Designing a minibinder against AMP nucleosidase

A binder at this site had to solve a mixed chemical problem: covering the aromatic side chains of a helix and a neighboring strand while accommodating the lysines and acidic residues around them. The target was AMP nucleosidase from an Ignavibacteria bacterium, possibly a single domain of it, and the binder was a helical miniprotein of 63 residues. All complexes described here were modeled, and all binding outcomes were predicted from them rather than measured.

Target sequence: MNKIITIFGSSFPKPGKDEYEFACNLGKKLGKSGFDICNGGFYGTMEASAKGAAEAGISTIGVTIDSFGLKANKFIQTEIKCKNLFERISKLIELGDGYIILKGGTGTLLEFSAVWELANKKMIKKKPLVAYKDYWNDLVKLIDQRMILEKRDKGIVFLSDNIEEIVSYLKFCLEK

Starting binder sequence: MTKKELLDAVDRIMKATEKKSPGGPSVDDILLAIGRAFHKEYPDNFELMRLAHKALQEKFKKR

Predicted complex (target, then binder):
Amino acid sequence: MNKIITIFGSSFPKPGKDEYEFACNLGKKLGKSGFDICNGGFYGTMEASAKGAAEAGISTIGVTIDSFGLKANKFIQTEIKCKNLFERISKLIELGDGYIILKGGTGTLLEFSAVWELANKKMIKKKPLVAYKDYWNDLVKLIDQRMILEKRDKGIVFLSDNIEEIVSYLKFCLEK
Amino acid sequence: MTKKELLDAVDRIMKATEKKSPGGPSVDDILLAIGRAFHKEYPDNFELMRLAHKALQEKFKKR
């Protein structure tokens, strides 16, 4: 079975815009490298990455929530419906063998924080965690400085905004 | 692990991979061999995996 990469990101970007096209190219490169993908199943970067992965011919999993009143995008092959926000986040984290955090607002930040905290508390097995460098760099540095101060695990977030480097890192961590 | 120890481990594994690859290892072959070795010796240490990957990328730039 293929390793699954869960991708978190904003629902805002539209086709033809830089963030959308980055997510699409990322999904395609992941698929061509033998990864399946998982995301929230709706719009923006979720649609873009699923589109790119579908073009590469791999499985796409959407973890949706009915209370949003939204339909999964047409590039999702397998939809898993959840009752509420925290069940959805838990499922997205559980399914992933690795994680990519794209740009986003508070919803993306919540997901990033959940993955990061669960790994730190050993409530899930530690897995590779990538964050879009230019956007998340200052936050990651701030939190890592605090983790150093508290003598806790630090330096686990891989910062990159280069698709080839991101996929290289995931292969490095996940291929046995 | 110190930076020197990390770099020495990367160099050692690269040399071993080169010996085992009669036609010469690809960049991907070296990457995967180092990933497996560090994962085996230091399981679930993603700070180390990140640092090892960075060190390897720098070595490929100089080659």

In the starting model, the binder's second and third helices met around target Phe172, and the third also reached target Phe158, Tyr169 and nearby loops. Each mutant was made from, and compared with, the parent sequence, meaning the best design at that point.

L31H was predicted to weaken binding sharply. Leu31, in the binder's second helix, had rested against target Phe172, and with histidine there the binder could not be placed reliably. A polar, rigid ring was probably a poor substitute for an aliphatic side chain.

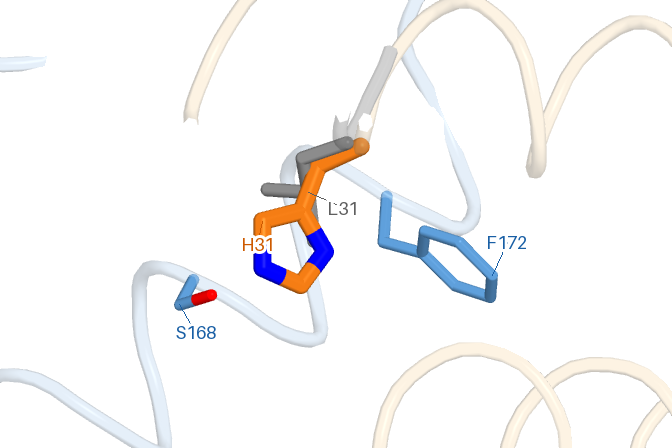
L31H overlaid on the parent pose near target Ser168 and Phe172, with the old side chain gray, the new one orange and target residues blue. These views use one predicted model apiece and draw its polar contacts as dashes; the text goes by what most predictions agree on, which may be fewer bonds.

L31Q was also predicted to bind far more weakly, with no dependable model of the complex. Glutamine is flexible but polar, so the two mutants together suggested that binder position 31 needed nonpolar character, whether for target Phe172 or for the binder's own fold.

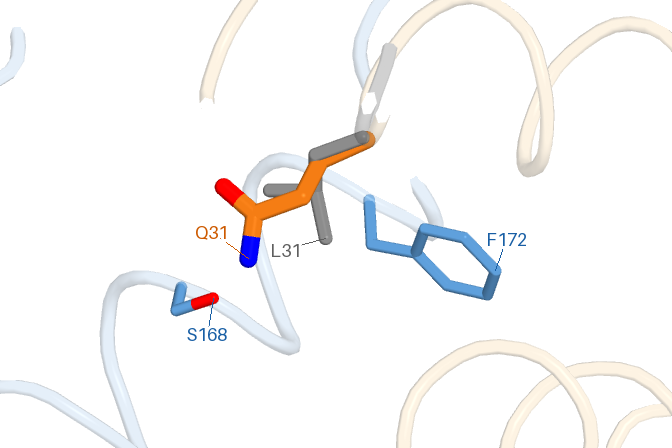
L31Q overlaid on the parent pose, with target Ser168 and Phe172.

E47Q+L56W was predicted to destabilize the complex. In the binder's third helix, Glu47 had formed a salt bridge with target Lys154 and lain against Gly155, while Leu56 only grazed target Phe172. The mutant's placement was uncertain, and either the lost charge or the added bulk could have been responsible.

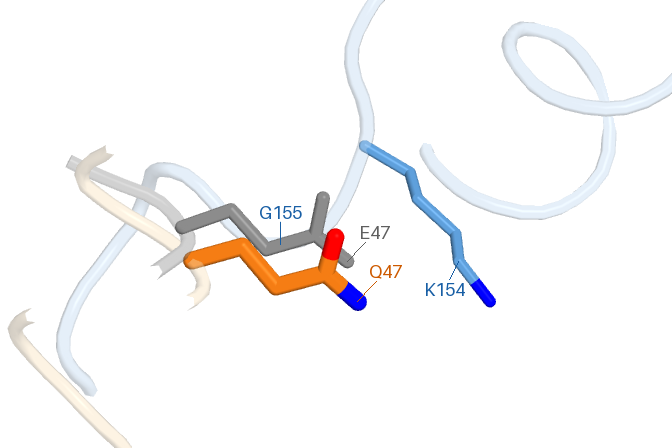
The E47Q mutation beside target Lys154 and Gly155.

E47K was predicted to weaken binding. It put a positive charge where the binder had paired with target Lys154, so repulsion was a plausible cause, although no trustworthy pose emerged to show it.

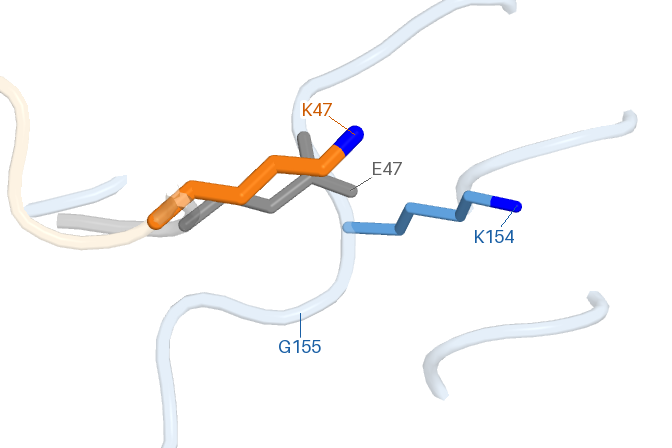
E47K with target Lys154 and Gly155.

For E47I, the prediction was much weaker binding, again without a settled pose. Isoleucine could not make the salt bridge to target Lys154. That it fared worse than lysine suggested that a branched, nonpolar side chain was unsuited to this polar spot for reasons beyond charge.

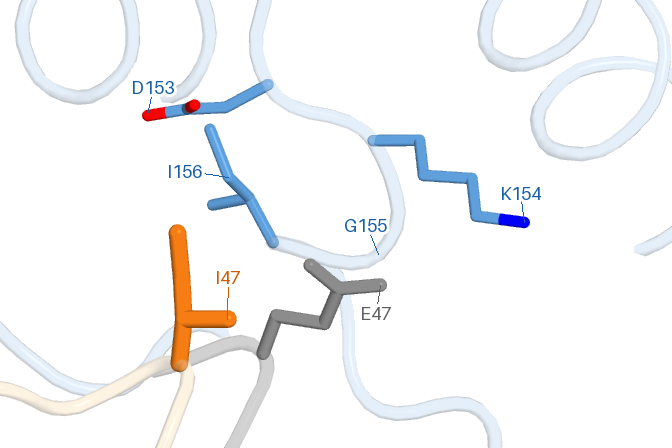
E47I beside the target loop from Asp153 to Ile156.

D44Y was predicted to destabilize the complex severely. Asp44, in the loop between the binder's second and third helices, had only brushed target Lys125 and Lys126, and the mutant's orientation was unresolved. Such light contact did not explain so large a loss.

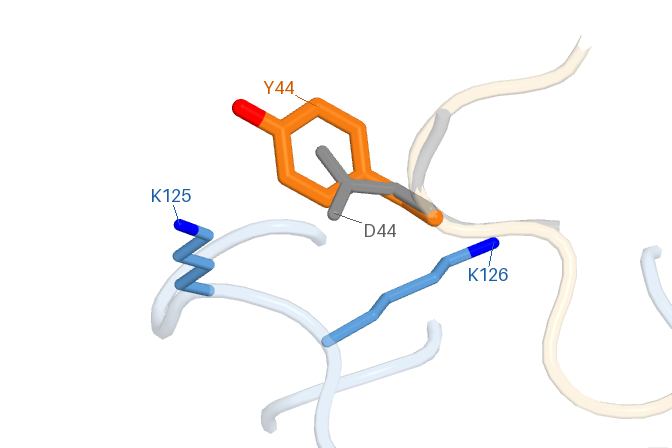
D44Y superimposed on the parent pose near target Lys125 and Lys126.

A52V was predicted to bind much more weakly. Ala52, in the binder's third helix, had sat directly against target Phe172, and valine left no credible binding mode. There may have been room for little more than a methyl group, and valine is also less favorable in helices.

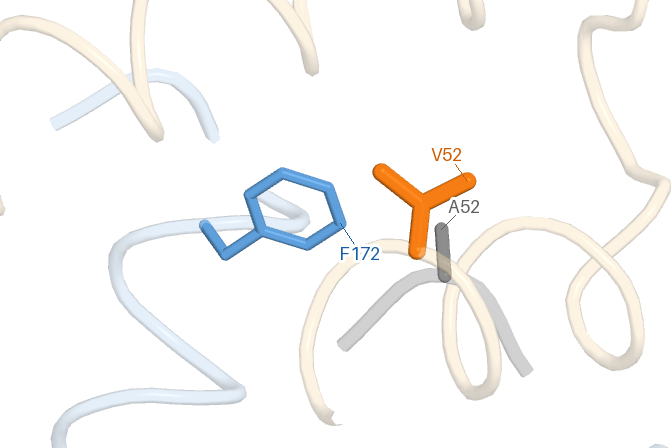
A52V next to target Phe172.

R36Q+F46Q was predicted to weaken binding greatly. Arg36, in the binder's second helix, had leaned on target Lys176, while Phe46, early in the third, had nestled among target Lys126, Lys127, Pro128, Ile156 and Cys173. An amide would poorly replace that nonpolar contact, but the mutant could not be positioned with confidence and neither mutation was isolated.

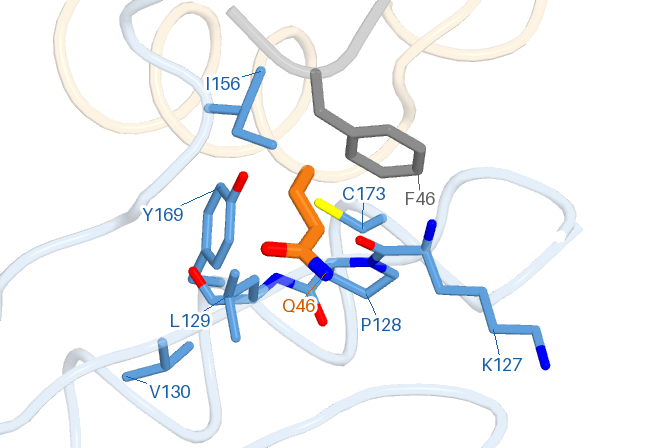
F46Q overlaid on the parent pose among target residues including Lys127, Pro128, Ile156 and Cys173.

With D28P+F46Y, the complex was predicted to be far less stable. Proline removed the acid with which binder Asp28 had paired with target Lys171 and may have disturbed the second helix. Tyrosine added a hydroxyl to the ring that had lain against target Pro128 and Ile156. Either could have mattered, and the resulting pose was unreliable.

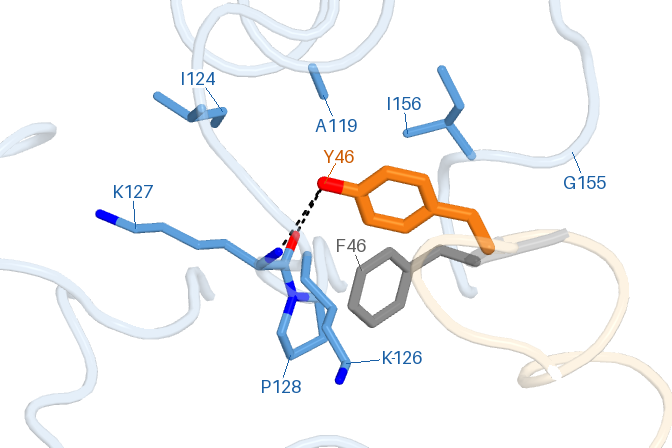
F46Y with target residues including Lys126, Lys127, Pro128 and Ile156.

D44E+F46V was predicted to bind far more weakly and gave no well-defined complex. Glutamate kept the binder loop's charge near target Lys125 and Lys126 but lengthened the side chain. Valine may have been too short to reach the target residues that Phe46 had touched, though the effects could not be separated.

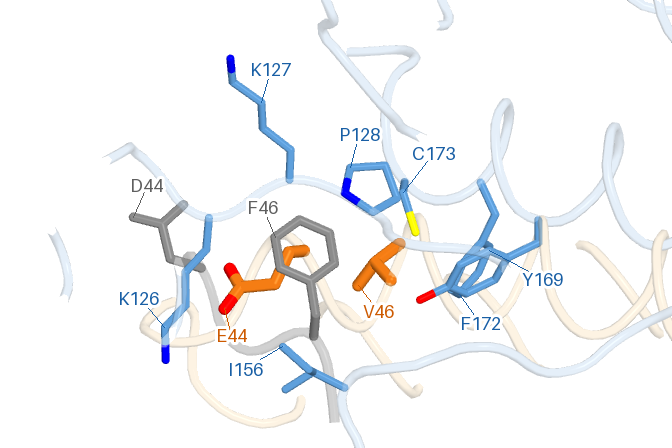
D44E+F46V superimposed on the parent pose, with target residues including Lys126, Pro128, Ile156 and Cys173.

D44R was predicted to destabilize the complex heavily, leaving the binder's position in doubt. Arginine brought positive charge toward target Lys125 and Lys126. Since neutral tyrosine had also fared badly, the likelier common cause was loss of the small acid, which may have complemented those lysines or shaped the binder's loop.

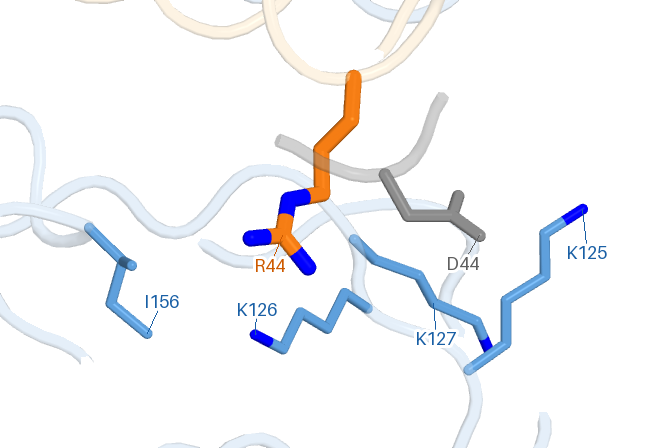
D44R overlaid on the parent pose near target Lys125, Lys126, Lys127 and Ile156.

Q57E was predicted to weaken binding drastically. Gln57, late in the binder's third helix, had hydrogen-bonded to target Ser168. Glutamate cannot donate a hydrogen bond and would bring negative charge near target Glu165, a reasonable explanation that the uncertain model could not confirm.

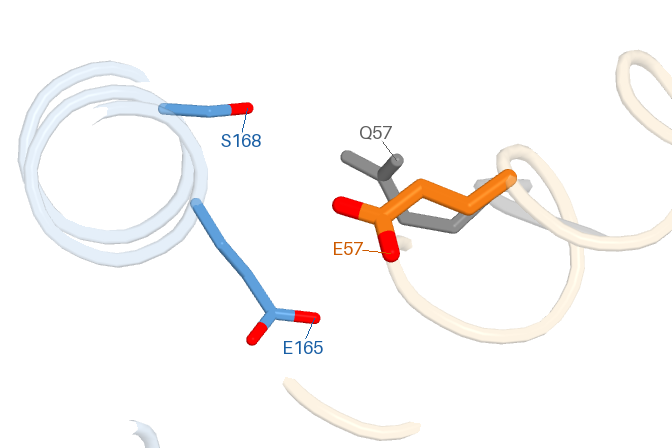
Q57E superimposed on the parent pose, with target Glu165 and Ser168.

F46L+H53F was predicted to strengthen binding, and it became the parent sequence. In the binder's third helix, His53 had lain against target Phe158, Ser168, Tyr169 and Phe172. Phe53 kept those neighbors and gave up the hydrogen bond to Ser168, plausibly a good trade in such aromatic surroundings. Leu46 touched target Lys127 and Ile156, a smaller footprint than that of Phe46.

Elsewhere, binder Lys54 gained contact with target Phe158 and a salt bridge to Glu165, and binder Glu47 settled against target Lys154. The binder's Asp28 lost its salt bridge to target Lys171, and its Gln57 lost the hydrogen bond to target Ser168. Neither mutation could be credited alone.

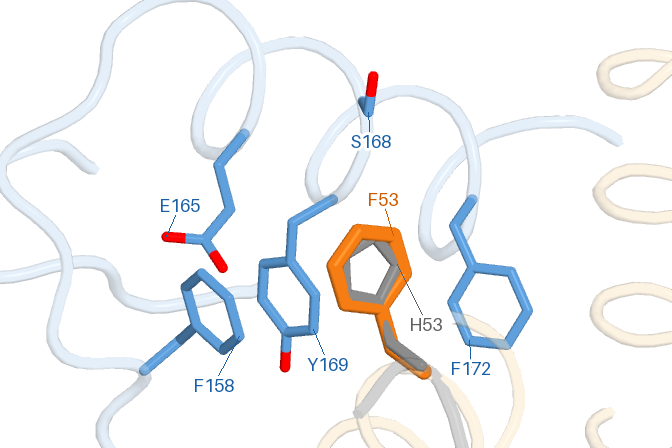
H53F among target Phe158, Glu165, Ser168, Tyr169 and Phe172.

M49E was predicted to bind more weakly than this new parent. Met49, in the binder's third helix, had covered target Phe172 and Cys173, whereas glutamate only skimmed them and Tyr169. The mutation probably sacrificed nonpolar contact while placing a charge where it had no partner.

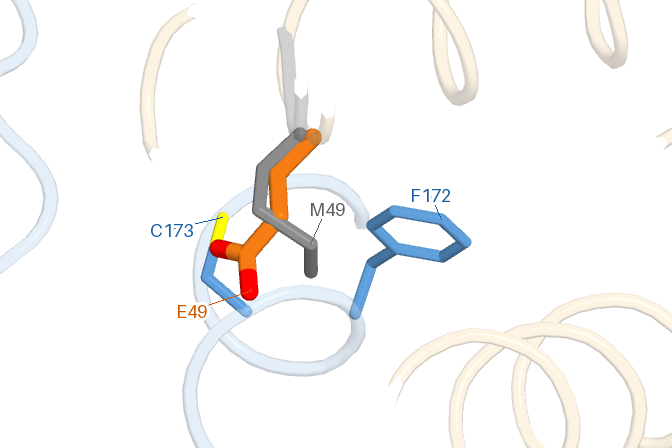
M49E beside target Phe172 and Cys173.

D28W was predicted to destabilize the complex greatly, and no convincing pose was found. Binder Asp28 by then made only glancing contact with target Lys171, so the contacts offered little explanation. A bulky indole may simply have been unsuitable at this charged edge.

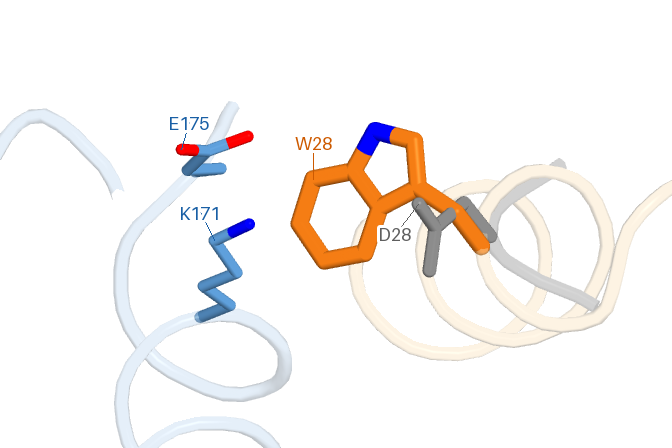
D28W with target Lys171 and Glu175.

R50Q+K54W was predicted to bind much more weakly. In the binder's third helix, Arg50 had hydrogen-bonded to the backbone of target Gly155 and lain along Gly155, Phe158 and Tyr169, while Lys54 had engaged target Phe158 and Glu165. Both long, positive side chains were replaced at once and the pose became doubtful, so their separate importance remained unknown.

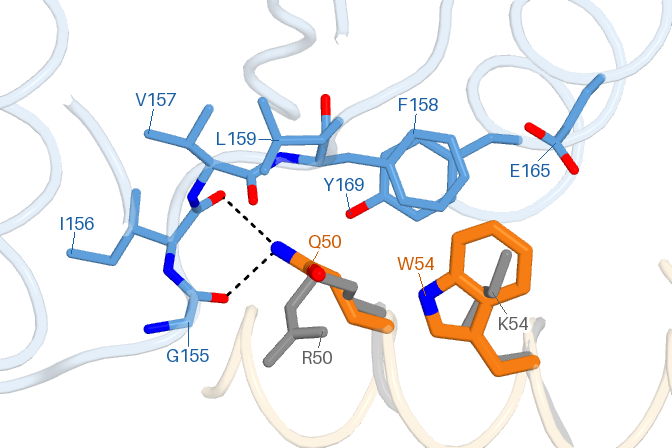
R50Q+K54W with target residues including Gly155, Phe158, Glu165 and Tyr169.

L31E+F53L was predicted to weaken binding severely, without a reliable arrangement of the two proteins. Leucine removed the binder's ring from among target Phe158, Tyr169 and Phe172. However, polar replacements for Leu31 had already been very costly alone, so glutamate next to target Phe172 could have accounted for the whole effect.

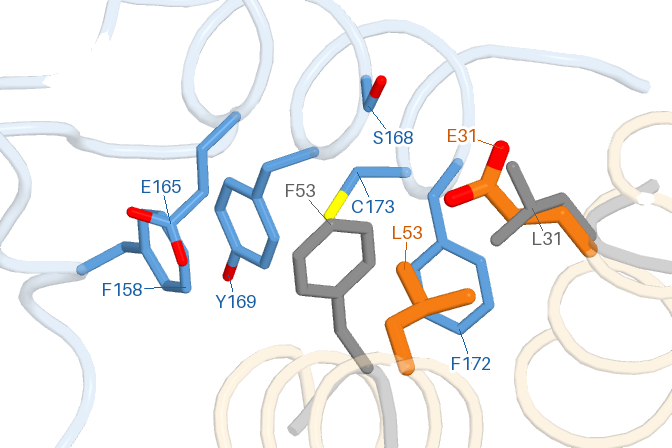
L31E+F53L overlaid on the parent pose, with target residues including Phe158, Tyr169 and Phe172.

E47D was predicted to bind far more tightly, and it was carried forward alongside F46L+H53F. Binder Glu47 had contacted target Lys154 and Gly155, forming a salt bridge with the lysine. The shorter Asp47 paired with target Lys126 instead, despite lying near the like charge of Asp153.

Binder His39, in the second helix, also gained a hydrogen bond to the backbone of target Phe172 and contacts with Cys173 and Lys176. Meanwhile, binder Leu46 parted from target Ile156, Met49 from target Cys173, and Lys54 lost its salt bridge to target Glu165. Keeping the charge while shortening its reach appeared to let the binder seat itself differently.

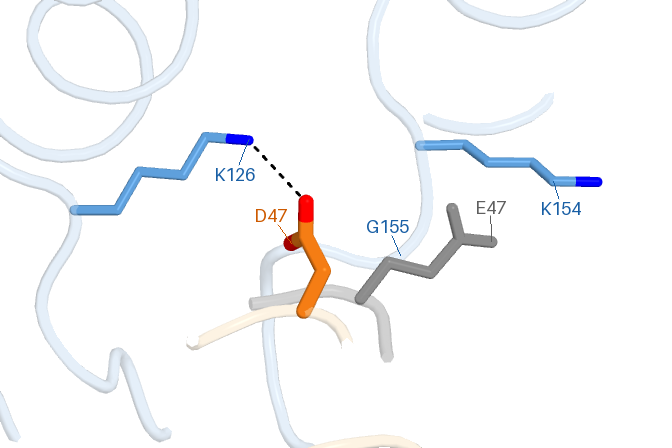
E47D with target Lys126, Lys154 and Gly155.

H39L+A52V was predicted to destabilize the complex sharply and left the binding mode unclear. Binder His39 had hydrogen-bonded to the backbone of target Phe172 and Cys173, which a leucine side chain cannot do. Yet A52V, against target Phe172, had been very damaging alone in the starting design, so this mutant did not establish the value of His39.

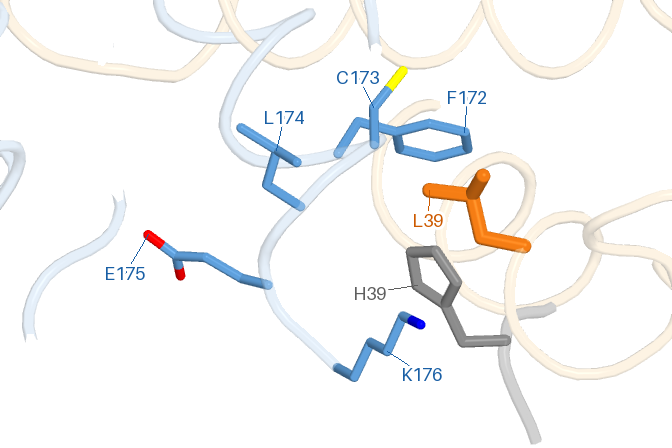
H39L superimposed on the parent pose beside target Phe172 through Lys176.

The best design overall was therefore F46L+D47-containing F46L+E47D+H53F, which was predicted to bind far more tightly than the starting sequence and had a confidently modeled interface.

Final binder sequence: MTKKELLDAVDRIMKATEKKSPGGPSVDDILLAIGRAFHKEYPDNLDLMRLAFKALQEKFKKR

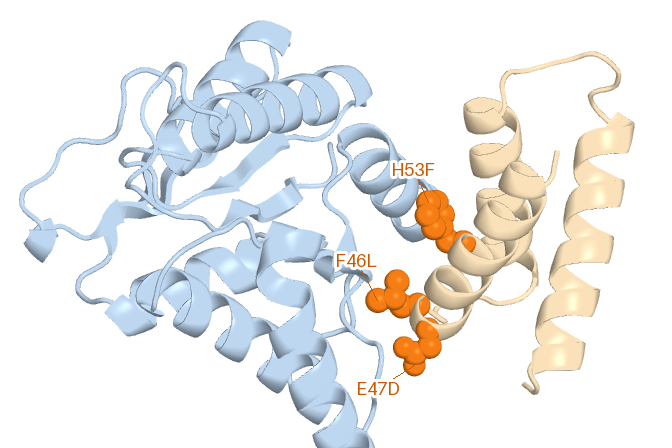
The final complex, with the target pale blue, the binder pale orange and side chains that differ from the start shown as orange spheres.

Taken together, the predictions favored nonpolar cover for the target's aromatic patch. Binder Met49, Ala52, Phe53 and Leu56 surrounded target Phe172, with Phe53 also reaching Phe158 and Tyr169. They favored a tiny side chain at binder position 52, an uncharged one at 49, and leucine at 31, even though Leu31 was not among the final contacts. Phe53 and Leu46, the latter against target Lys126, Lys127, Pro128 and Cys173, were supported only as a pair.

Around that patch, the predictions favored short acids facing the target's lysines, above all binder Asp47 with target Lys126, and also binder Asp44, which finally paired with target Lys125 and Lys176. Binder His39 and Arg50 hydrogen-bonded to the target backbone, binder Arg36 paired with target Glu175, and binder Gln57 hydrogen-bonded to target Glu165, though only Gln57 among these was mutated alone. The changes to avoid, by these predictions, were polar residues at binder position 31, acids at 49 or 57, extra bulk at 28 or 52, and loss of the negative charge at 44 or 47.